# Antibody Fv variants against a bacterial TfoX N-terminal domain-containing protein

Target sequence: MTMSPNFREYLVDQLEPFGPVTAKRMFGGGGLFRDGTMFALIADDVLYLKADEQNQADFEDRGMGPFFYEKKDRKEPVKMSYWEVPPNVLEDPGELCQWAVRAWEAARRSGTGKKNKKKAGAAPGGAQ

Starting Fv: VH: QITLKESGPTLVKPTQTLTLTCTFSGFSADDEIVILSWIRQPPGKALEWLASIFGLEAFFYNPSLKSRLTVTKDTSKNQVVLTMTNMDPVDTATYYCARSDELFFSYWGQGTLVTVSS VL: DIQMTQSPSSLSTSVGDRVTITCRASQDIDDDLAWYQQKPGKAPKLLIYDATNLVSGVASRFSGSGSGTDFTFTISSLQPEDVATYFCQQNNGESFTFGQGTKLEIK

Predicted starting complex, target first:
């Protein structure tokens, strides 16, 4: 997995309107964070954005697929919930930032951020 | 409160397979961005990263040891398991389970010393 | 694989002295470096992340500086409780690698 310095710099520039983004190396690739929430994954200089049931169709409609990680002892790759950004979206800062907002929201819904964990299955009745 | 605790044998014979379990609490086993890692330290020597699991099923291994290492995660038990084959006296070390957020290890287990000898 | 070279390997100095420890990376790692303290028989404790950021609750006498390949860890005024081994860790590459450590003692 790789994230080249040029690609890192390009992404930070493209995402400036989205907000302050931290790019961190992760096993040679990268993760993109905003406010402690990881909303993107970079592998082999490809940008993948966090997706769930609310934004996944955006990627599928463009013929994009999820990131697959090959597990050492598995015959089939392991699918992750990060989906490849279409080239025309990547090249357009306005579009990319809109997609990044939806990815960041998806990451927040799943509890993948660094904020306090939520107890799974918390009863809705008495909750504020 | 986040906690991690290593368990398993403290004495292993050469050629045997080591199995260590890290039991954790204070966070969800289903968290996709949490990195759980195995790190060892031979007595008086530098720490050496062995393996990590990112999220549920993304596994990363130290390339020099990759053929000997397997990490699994059991979300129902809040456990991460390290298996290391063909143990040798040079593998004598304290083995740590650690959690990282943003790739820095903020939470460590107390470690377990594994001695490999005949 | 990114090699981390620490200097010195050991240091003996007096309470109140300024302590300086360095790490050099074999390649540019930006600010992707942490500093840890480890006391005998204990797990490491993270002191500084992203080269310069002090972890909440860590004493202000500890600091870090540098970027790229050369990094410095400083204790402004050594206290008795600071006797430990200190080491750096990079997270820029495909592996996490650690410096070999600096054993700090009081004369």

Heavy- and light-chain residues carry the prefixes H: and L:, and target residues have none. Numbering is sequential along each chain.

The site centred on an exposed loop holding M26, F27 and G28, with M38, Y69 and M80 extending the nonpolar surface. Around it lay the basic residues R8, K24, R25, K50, K71 and K72. All structures and binding outcomes were computed, and none was measured.

## Mutant 1: H:F59E

In CDR-H2, H:F59 lay against K71 and hydrogen-bonded to Y69 through its backbone. Glutamate was predicted to improve binding and entered the baseline. It kept both contacts and added a salt bridge to K71, as did H:E57 in the shifted pose. Charge pairing probably suited this lysine better than an aromatic ring.

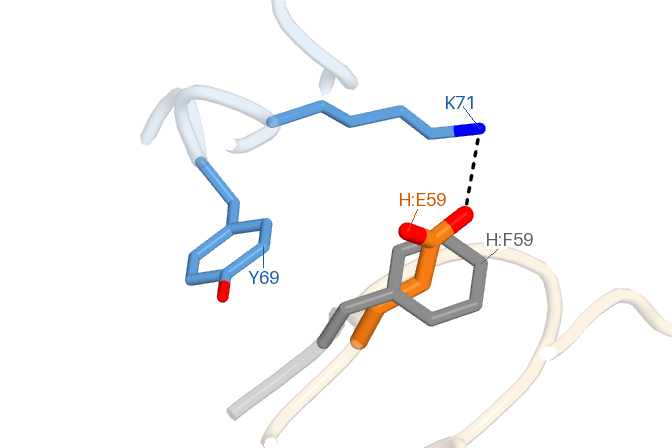
H:F59E beside Y69 and K71, with the old side chain gray, the new one orange and target residues blue. These views use one predicted model apiece and draw its polar contacts as dashes; the text counts only contacts that most of the models share.

## Mutant 2: H:D30A

H:D30 in CDR-H1 formed a salt bridge with K117. Alanine left predicted binding about the same, and the baseline stood. The bridge disappeared, suggesting that it had contributed little.

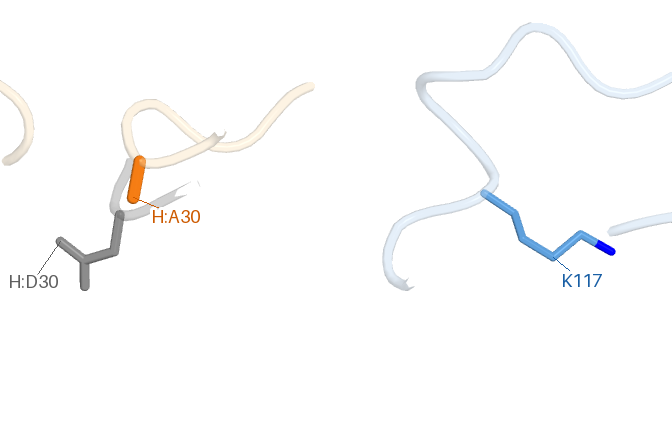
H:D30A with K117.

## Mutant 3: H:E59F and L:E94Y

H:E59 engaged Y69 and K71, while L:E94 in CDR-L3 touched F27 and G28. The pair was predicted to impair binding and was dropped. H:F59 held no stable contact, and L:Y94 retained only F27. Losing the K71 salt bridge was a plausible cause, though neither replacement was isolated here.

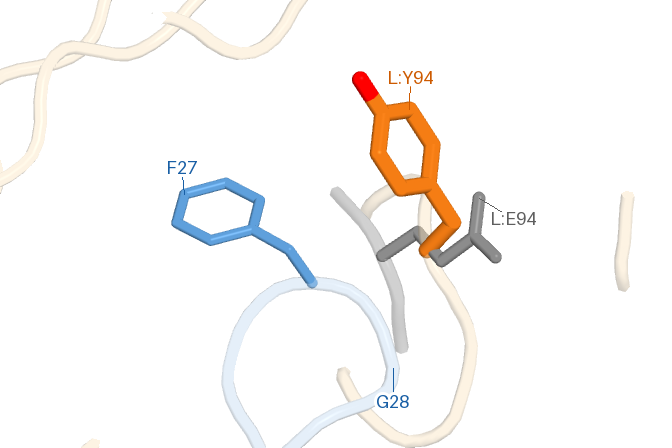
L:E94Y with F27 and G28.

## Mutant 4: H:D31R and H:F60Y

H:D31 in CDR-H1 grazed S110 and G111, and H:F60 in CDR-H2 rested on F27 and Y69. Predicted binding was impaired. Arginine hydrogen-bonded to the G111 backbone and tyrosine kept both ring contacts, but H:E32 lost S110 and H:F54 lost Y82. These indirect losses may have outweighed the gains.

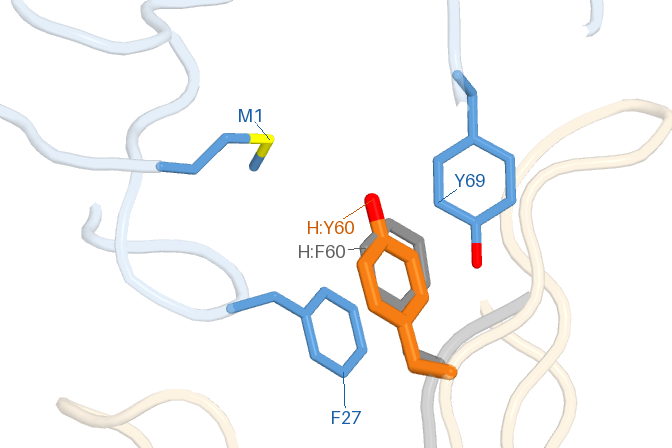
H:F60Y with M1, F27 and Y69.

## Mutant 5: H:S28P

H:S28 in CDR-H1 touched G113. Proline made no appreciable difference to predicted binding and was not kept. That contact vanished and the pose moved, with gains at H:D31 and H:I33 apparently offsetting losses elsewhere.

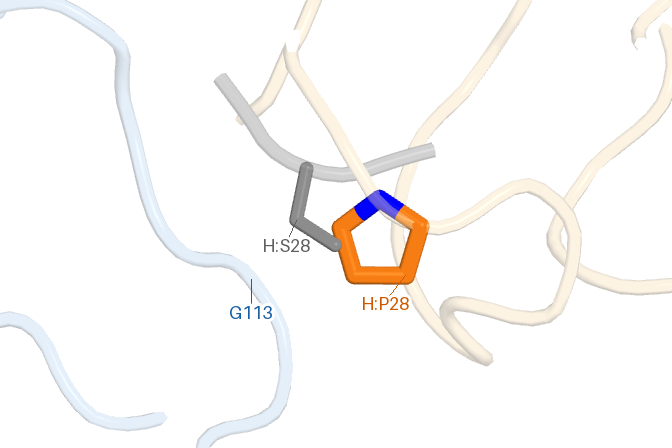
H:S28P with G113.

## Mutant 6: H:E32D

H:E32 in CDR-H1 formed salt bridges with K50 and K115 and hydrogen bonds with S81 and S110. Binding was predicted to be essentially unchanged, so glutamate stayed. The shorter aspartate still reached K50 and S110, suggesting that the other contacts were dispensable.

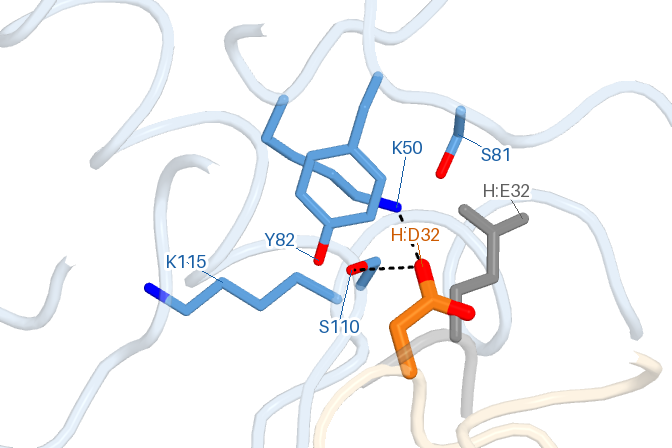
H:E32D among K50, S81, Y82, S110 and K115.

## Mutant 7: H:E59L

H:E59 paired with K71 and bonded to Y69 through its backbone. Leucine was predicted to impair binding. It made no lasting contact, the pose shifted, and H:Y61 left K72. This single replacement supported the inference that the position benefited from negative charge more than hydrophobic bulk.

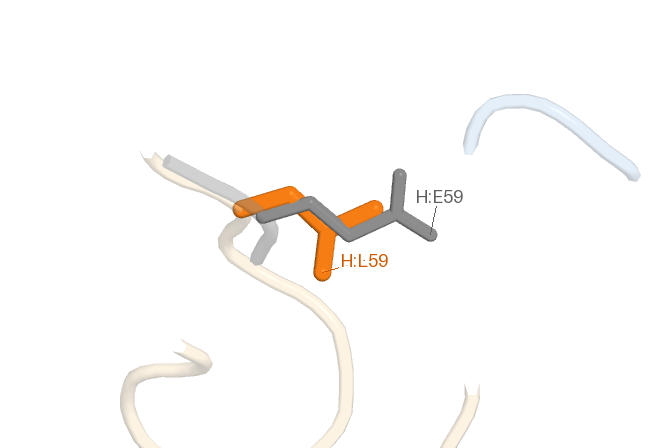
H:E59L, with the old binder laid onto the new pose and no target residue near enough to draw.

## Mutant 8: H:S52V and H:F54L

Within CDR-H2, H:S52 touched F27 and H:F54 covered M38, M80 and Y82. Together the replacements impaired predicted binding. Valine still met F27, but leucine only brushed M26. H:I35 also lost F27, and H:E57 its bridge to K71. Looser packing was a likely cause, and either replacement could have produced it.

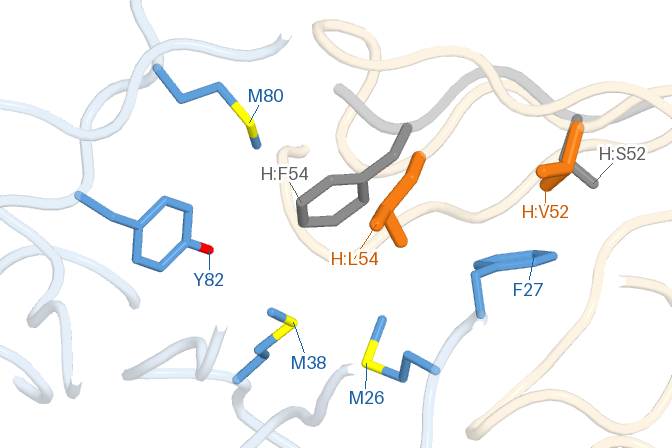
H:S52V and H:F54L with M26, F27, M38, M80 and Y82.

## Mutant 9: H:F60W

H:F60 sat against F27 and Y69. Tryptophan was predicted to impair binding. It kept F27 but lost Y69, while H:I35 and H:S52 both parted from F27. The larger ring probably crowded the residues surrounding that target side chain.

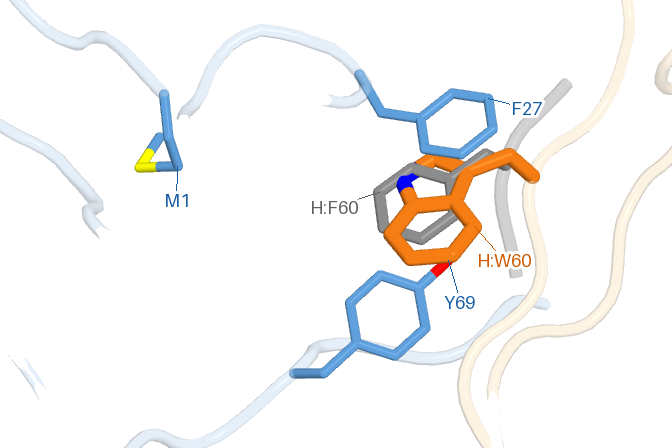
H:F60W with M1, F27 and Y69.

## Mutant 10: H:F104G and L:F96V

H:F104 in CDR-H3 scarcely reached K24, and L:F96 in CDR-L3 contacted F27. This mutant was predicted to improve binding greatly and became the baseline. Glycine remained marginal to K24 and valine had no stable contact, yet the backbones of H:E102 and H:L103 now hydrogen-bonded to K24, and H:I35 gained M26. Removing bulk may have let CDR-H3 settle against the target, although the credit could not be divided.

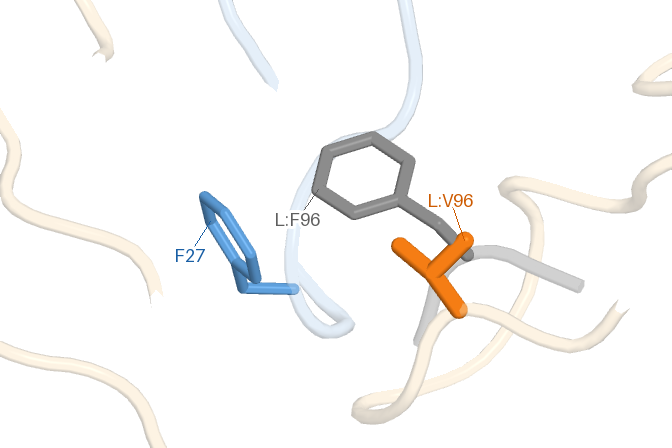
L:F96V with F27.

## Mutant 11: H:F54W and L:N92W

H:F54 lay on M38, M80 and Y82, while L:N92 in CDR-L3 skimmed R25 and G28. The two tryptophans were predicted to impair binding. H:W54 spread over M26, F27, M38, L41 and M80, and L:W92 met P5 and R25. However, H:E102 lost its backbone bond to K24, so the added bulk may have disturbed the fit of CDR-H3.

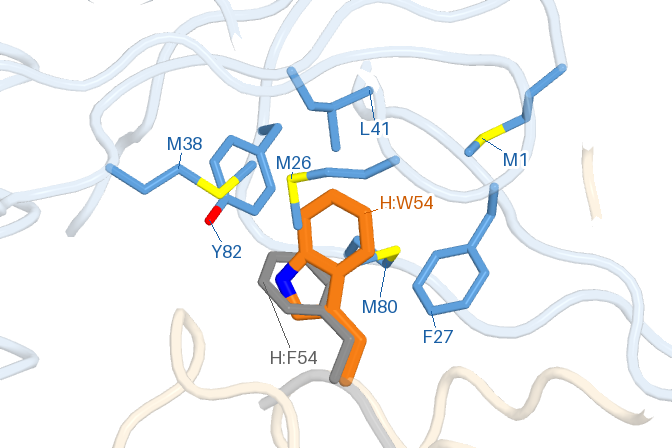
H:F54W with target residues including M26, F27, M38, L41 and M80.

## Mutant 12: H:D31K and L:N91E

H:D31 lightly touched S110 and G111, and L:N91 in CDR-L3 hydrogen-bonded to the R25 backbone. The prediction was impaired binding. Lysine engaged S110, G111 and G113, and glutamate traded the R25 bond for a K24 salt bridge. H:E32 lost K50, S81 and S110. As with H:D31R, positive charge may have been unwelcome near this lysine-rich stretch, but neither was tested alone.

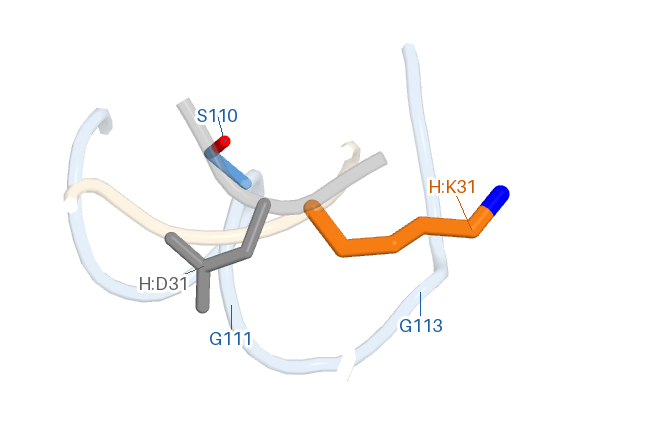
H:D31K with S110, G111 and G113.

## Mutant 13: H:S52R and L:G93P

H:S52 bordered F27, and L:G93 in CDR-L3 shared a backbone hydrogen bond with G28. These replacements were predicted to impair binding severely. Arginine found no steady partner, while proline touched M26 and F27 without the G28 bond. The pose shifted, and framework residue H:W49 lost F27. Arginine's size and proline's rigid backbone, which lacks an amide hydrogen, were both plausible causes.

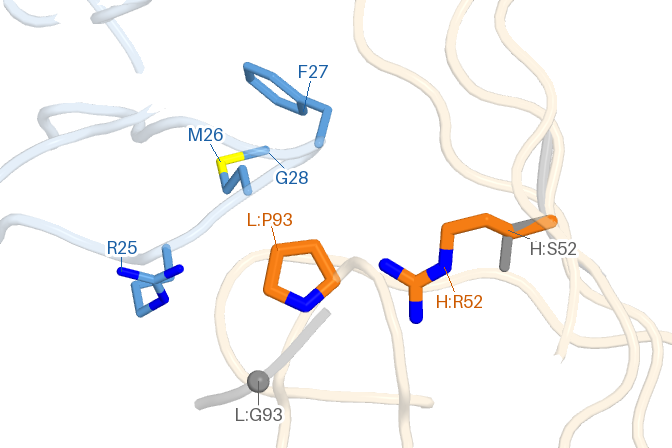
H:S52R and L:G93P with R25, M26, F27 and G28, the old binder laid onto the new pose.

## Mutant 14: H:E32N and L:D30M

H:E32 engaged K50, K115, S81 and S110, and L:D30 in CDR-L1 paired with R25. Predicted binding held roughly level, and the baseline was retained. Asparagine only grazed S110, methionine lay against P5 and R25, and L:D32 lost its bridge to R8. The contacts did not explain why losing these salt bridges cost so little.

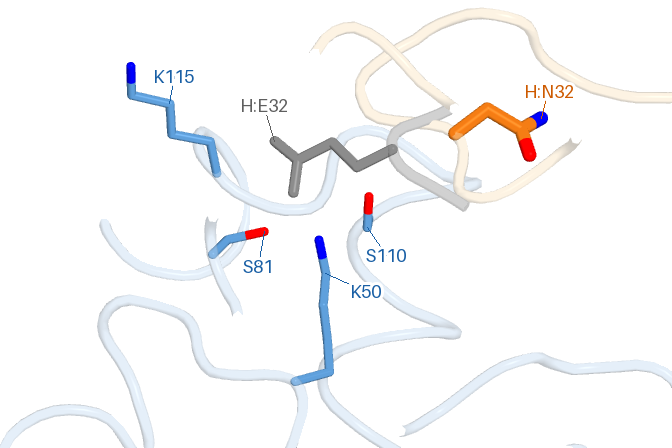
H:E32N with K50, S81, S110 and K115.

## Mutant 15: H:E59K and H:E102A

H:E59 held Y69 and K71, while H:E102 in CDR-H3 touched F33 and bonded to K24 through its backbone. A large impairment of binding was predicted. Alanine preserved both contacts, whereas H:K59 placed a positive charge near K71, and the pose moved. Repulsion was the likelier cause, consistent with the other replacements of H:E59.

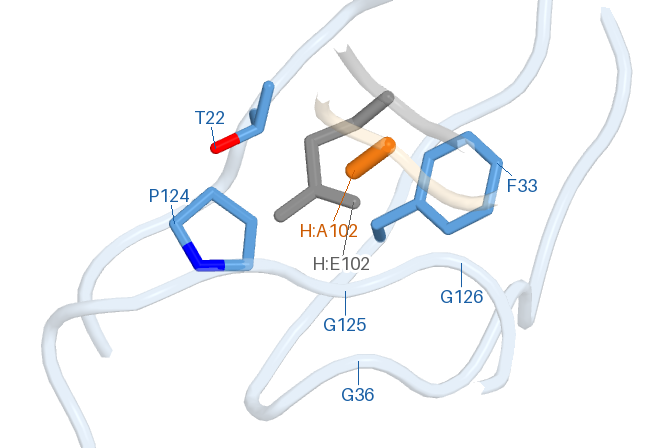
H:E102A with target residues including T22, F33 and G36.

## Mutant 16: H:I33N and H:F54L

H:I33 in CDR-H1 leaned on K50, and H:F54 contacted M38, M80 and Y82. The combination was predicted to improve binding and was adopted. Asparagine nestled against M38 and A107, hydrogen-bonding to Y82 and the A107 backbone, while leucine kept only M38. Since H:F54L had also appeared in the unfavorable mutant 8, the new polar bonds were a plausible source of the gain. The partner replacement and baseline both differed, however, so this remained unresolved.

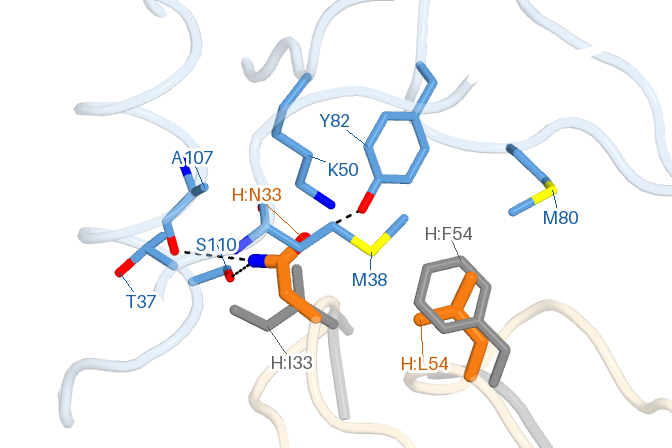
H:I33N and H:F54L with target residues including M38, K50, M80, Y82 and A107.

## The resulting Fv

Mutant 16 was the best overall, carrying H:I33N, H:F54L, H:F59E, H:F104G and L:F96V. Together these were predicted to improve binding greatly over the start.

Final Fv: VH: QITLKESGPTLVKPTQTLTLTCTFSGFSADDENVILSWIRQPPGKALEWLASILGLEAEFYNPSLKSRLTVTKDTSKNQVVLTMTNMDPVDTATYYCARSDELGFSYWGQGTLVTVSS VL: DIQMTQSPSSLSTSVGDRVTITCRASQDIDDDLAWYQQKPGKAPKLLIYDATNLVSGVASRFSGSGSGTDFTFTISSLQPEDVATYFCQQNNGESVTFGQGTKLEIK

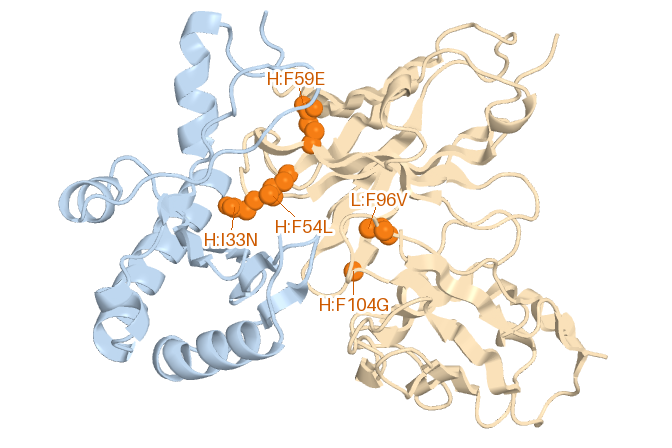
The final complex, with the target pale blue, the binder pale orange and side chains that differ from the start as orange spheres.

## What the predictions favored

The clearest preference was for glutamate at H:59, facing K71, over hydrophobic or positive side chains. Other charge pairs seemed less important, since H:D30, H:E32 and L:D30 tolerated neutral replacements.

Around F27, the predictions favored a snug enclosure of H:I35, H:W49, a small H:S52 and phenylalanine at H:60, with L:G93 bonding to the G28 backbone. Smaller residues at H:104 and L:96 were favored as a pair, accompanied by CDR-H3 backbone bonds to K24. So was a polar H:N33 reaching Y82 and A107, combined with H:L54 on M38.

The predictions argued against tryptophan at H:60 and, from paired replacements only, against tryptophans at H:54 and L:92, positive charge at H:31, larger residues at H:52 and proline at L:93. Well-placed charge and hydrogen bonds appeared to suit this target better than added bulk.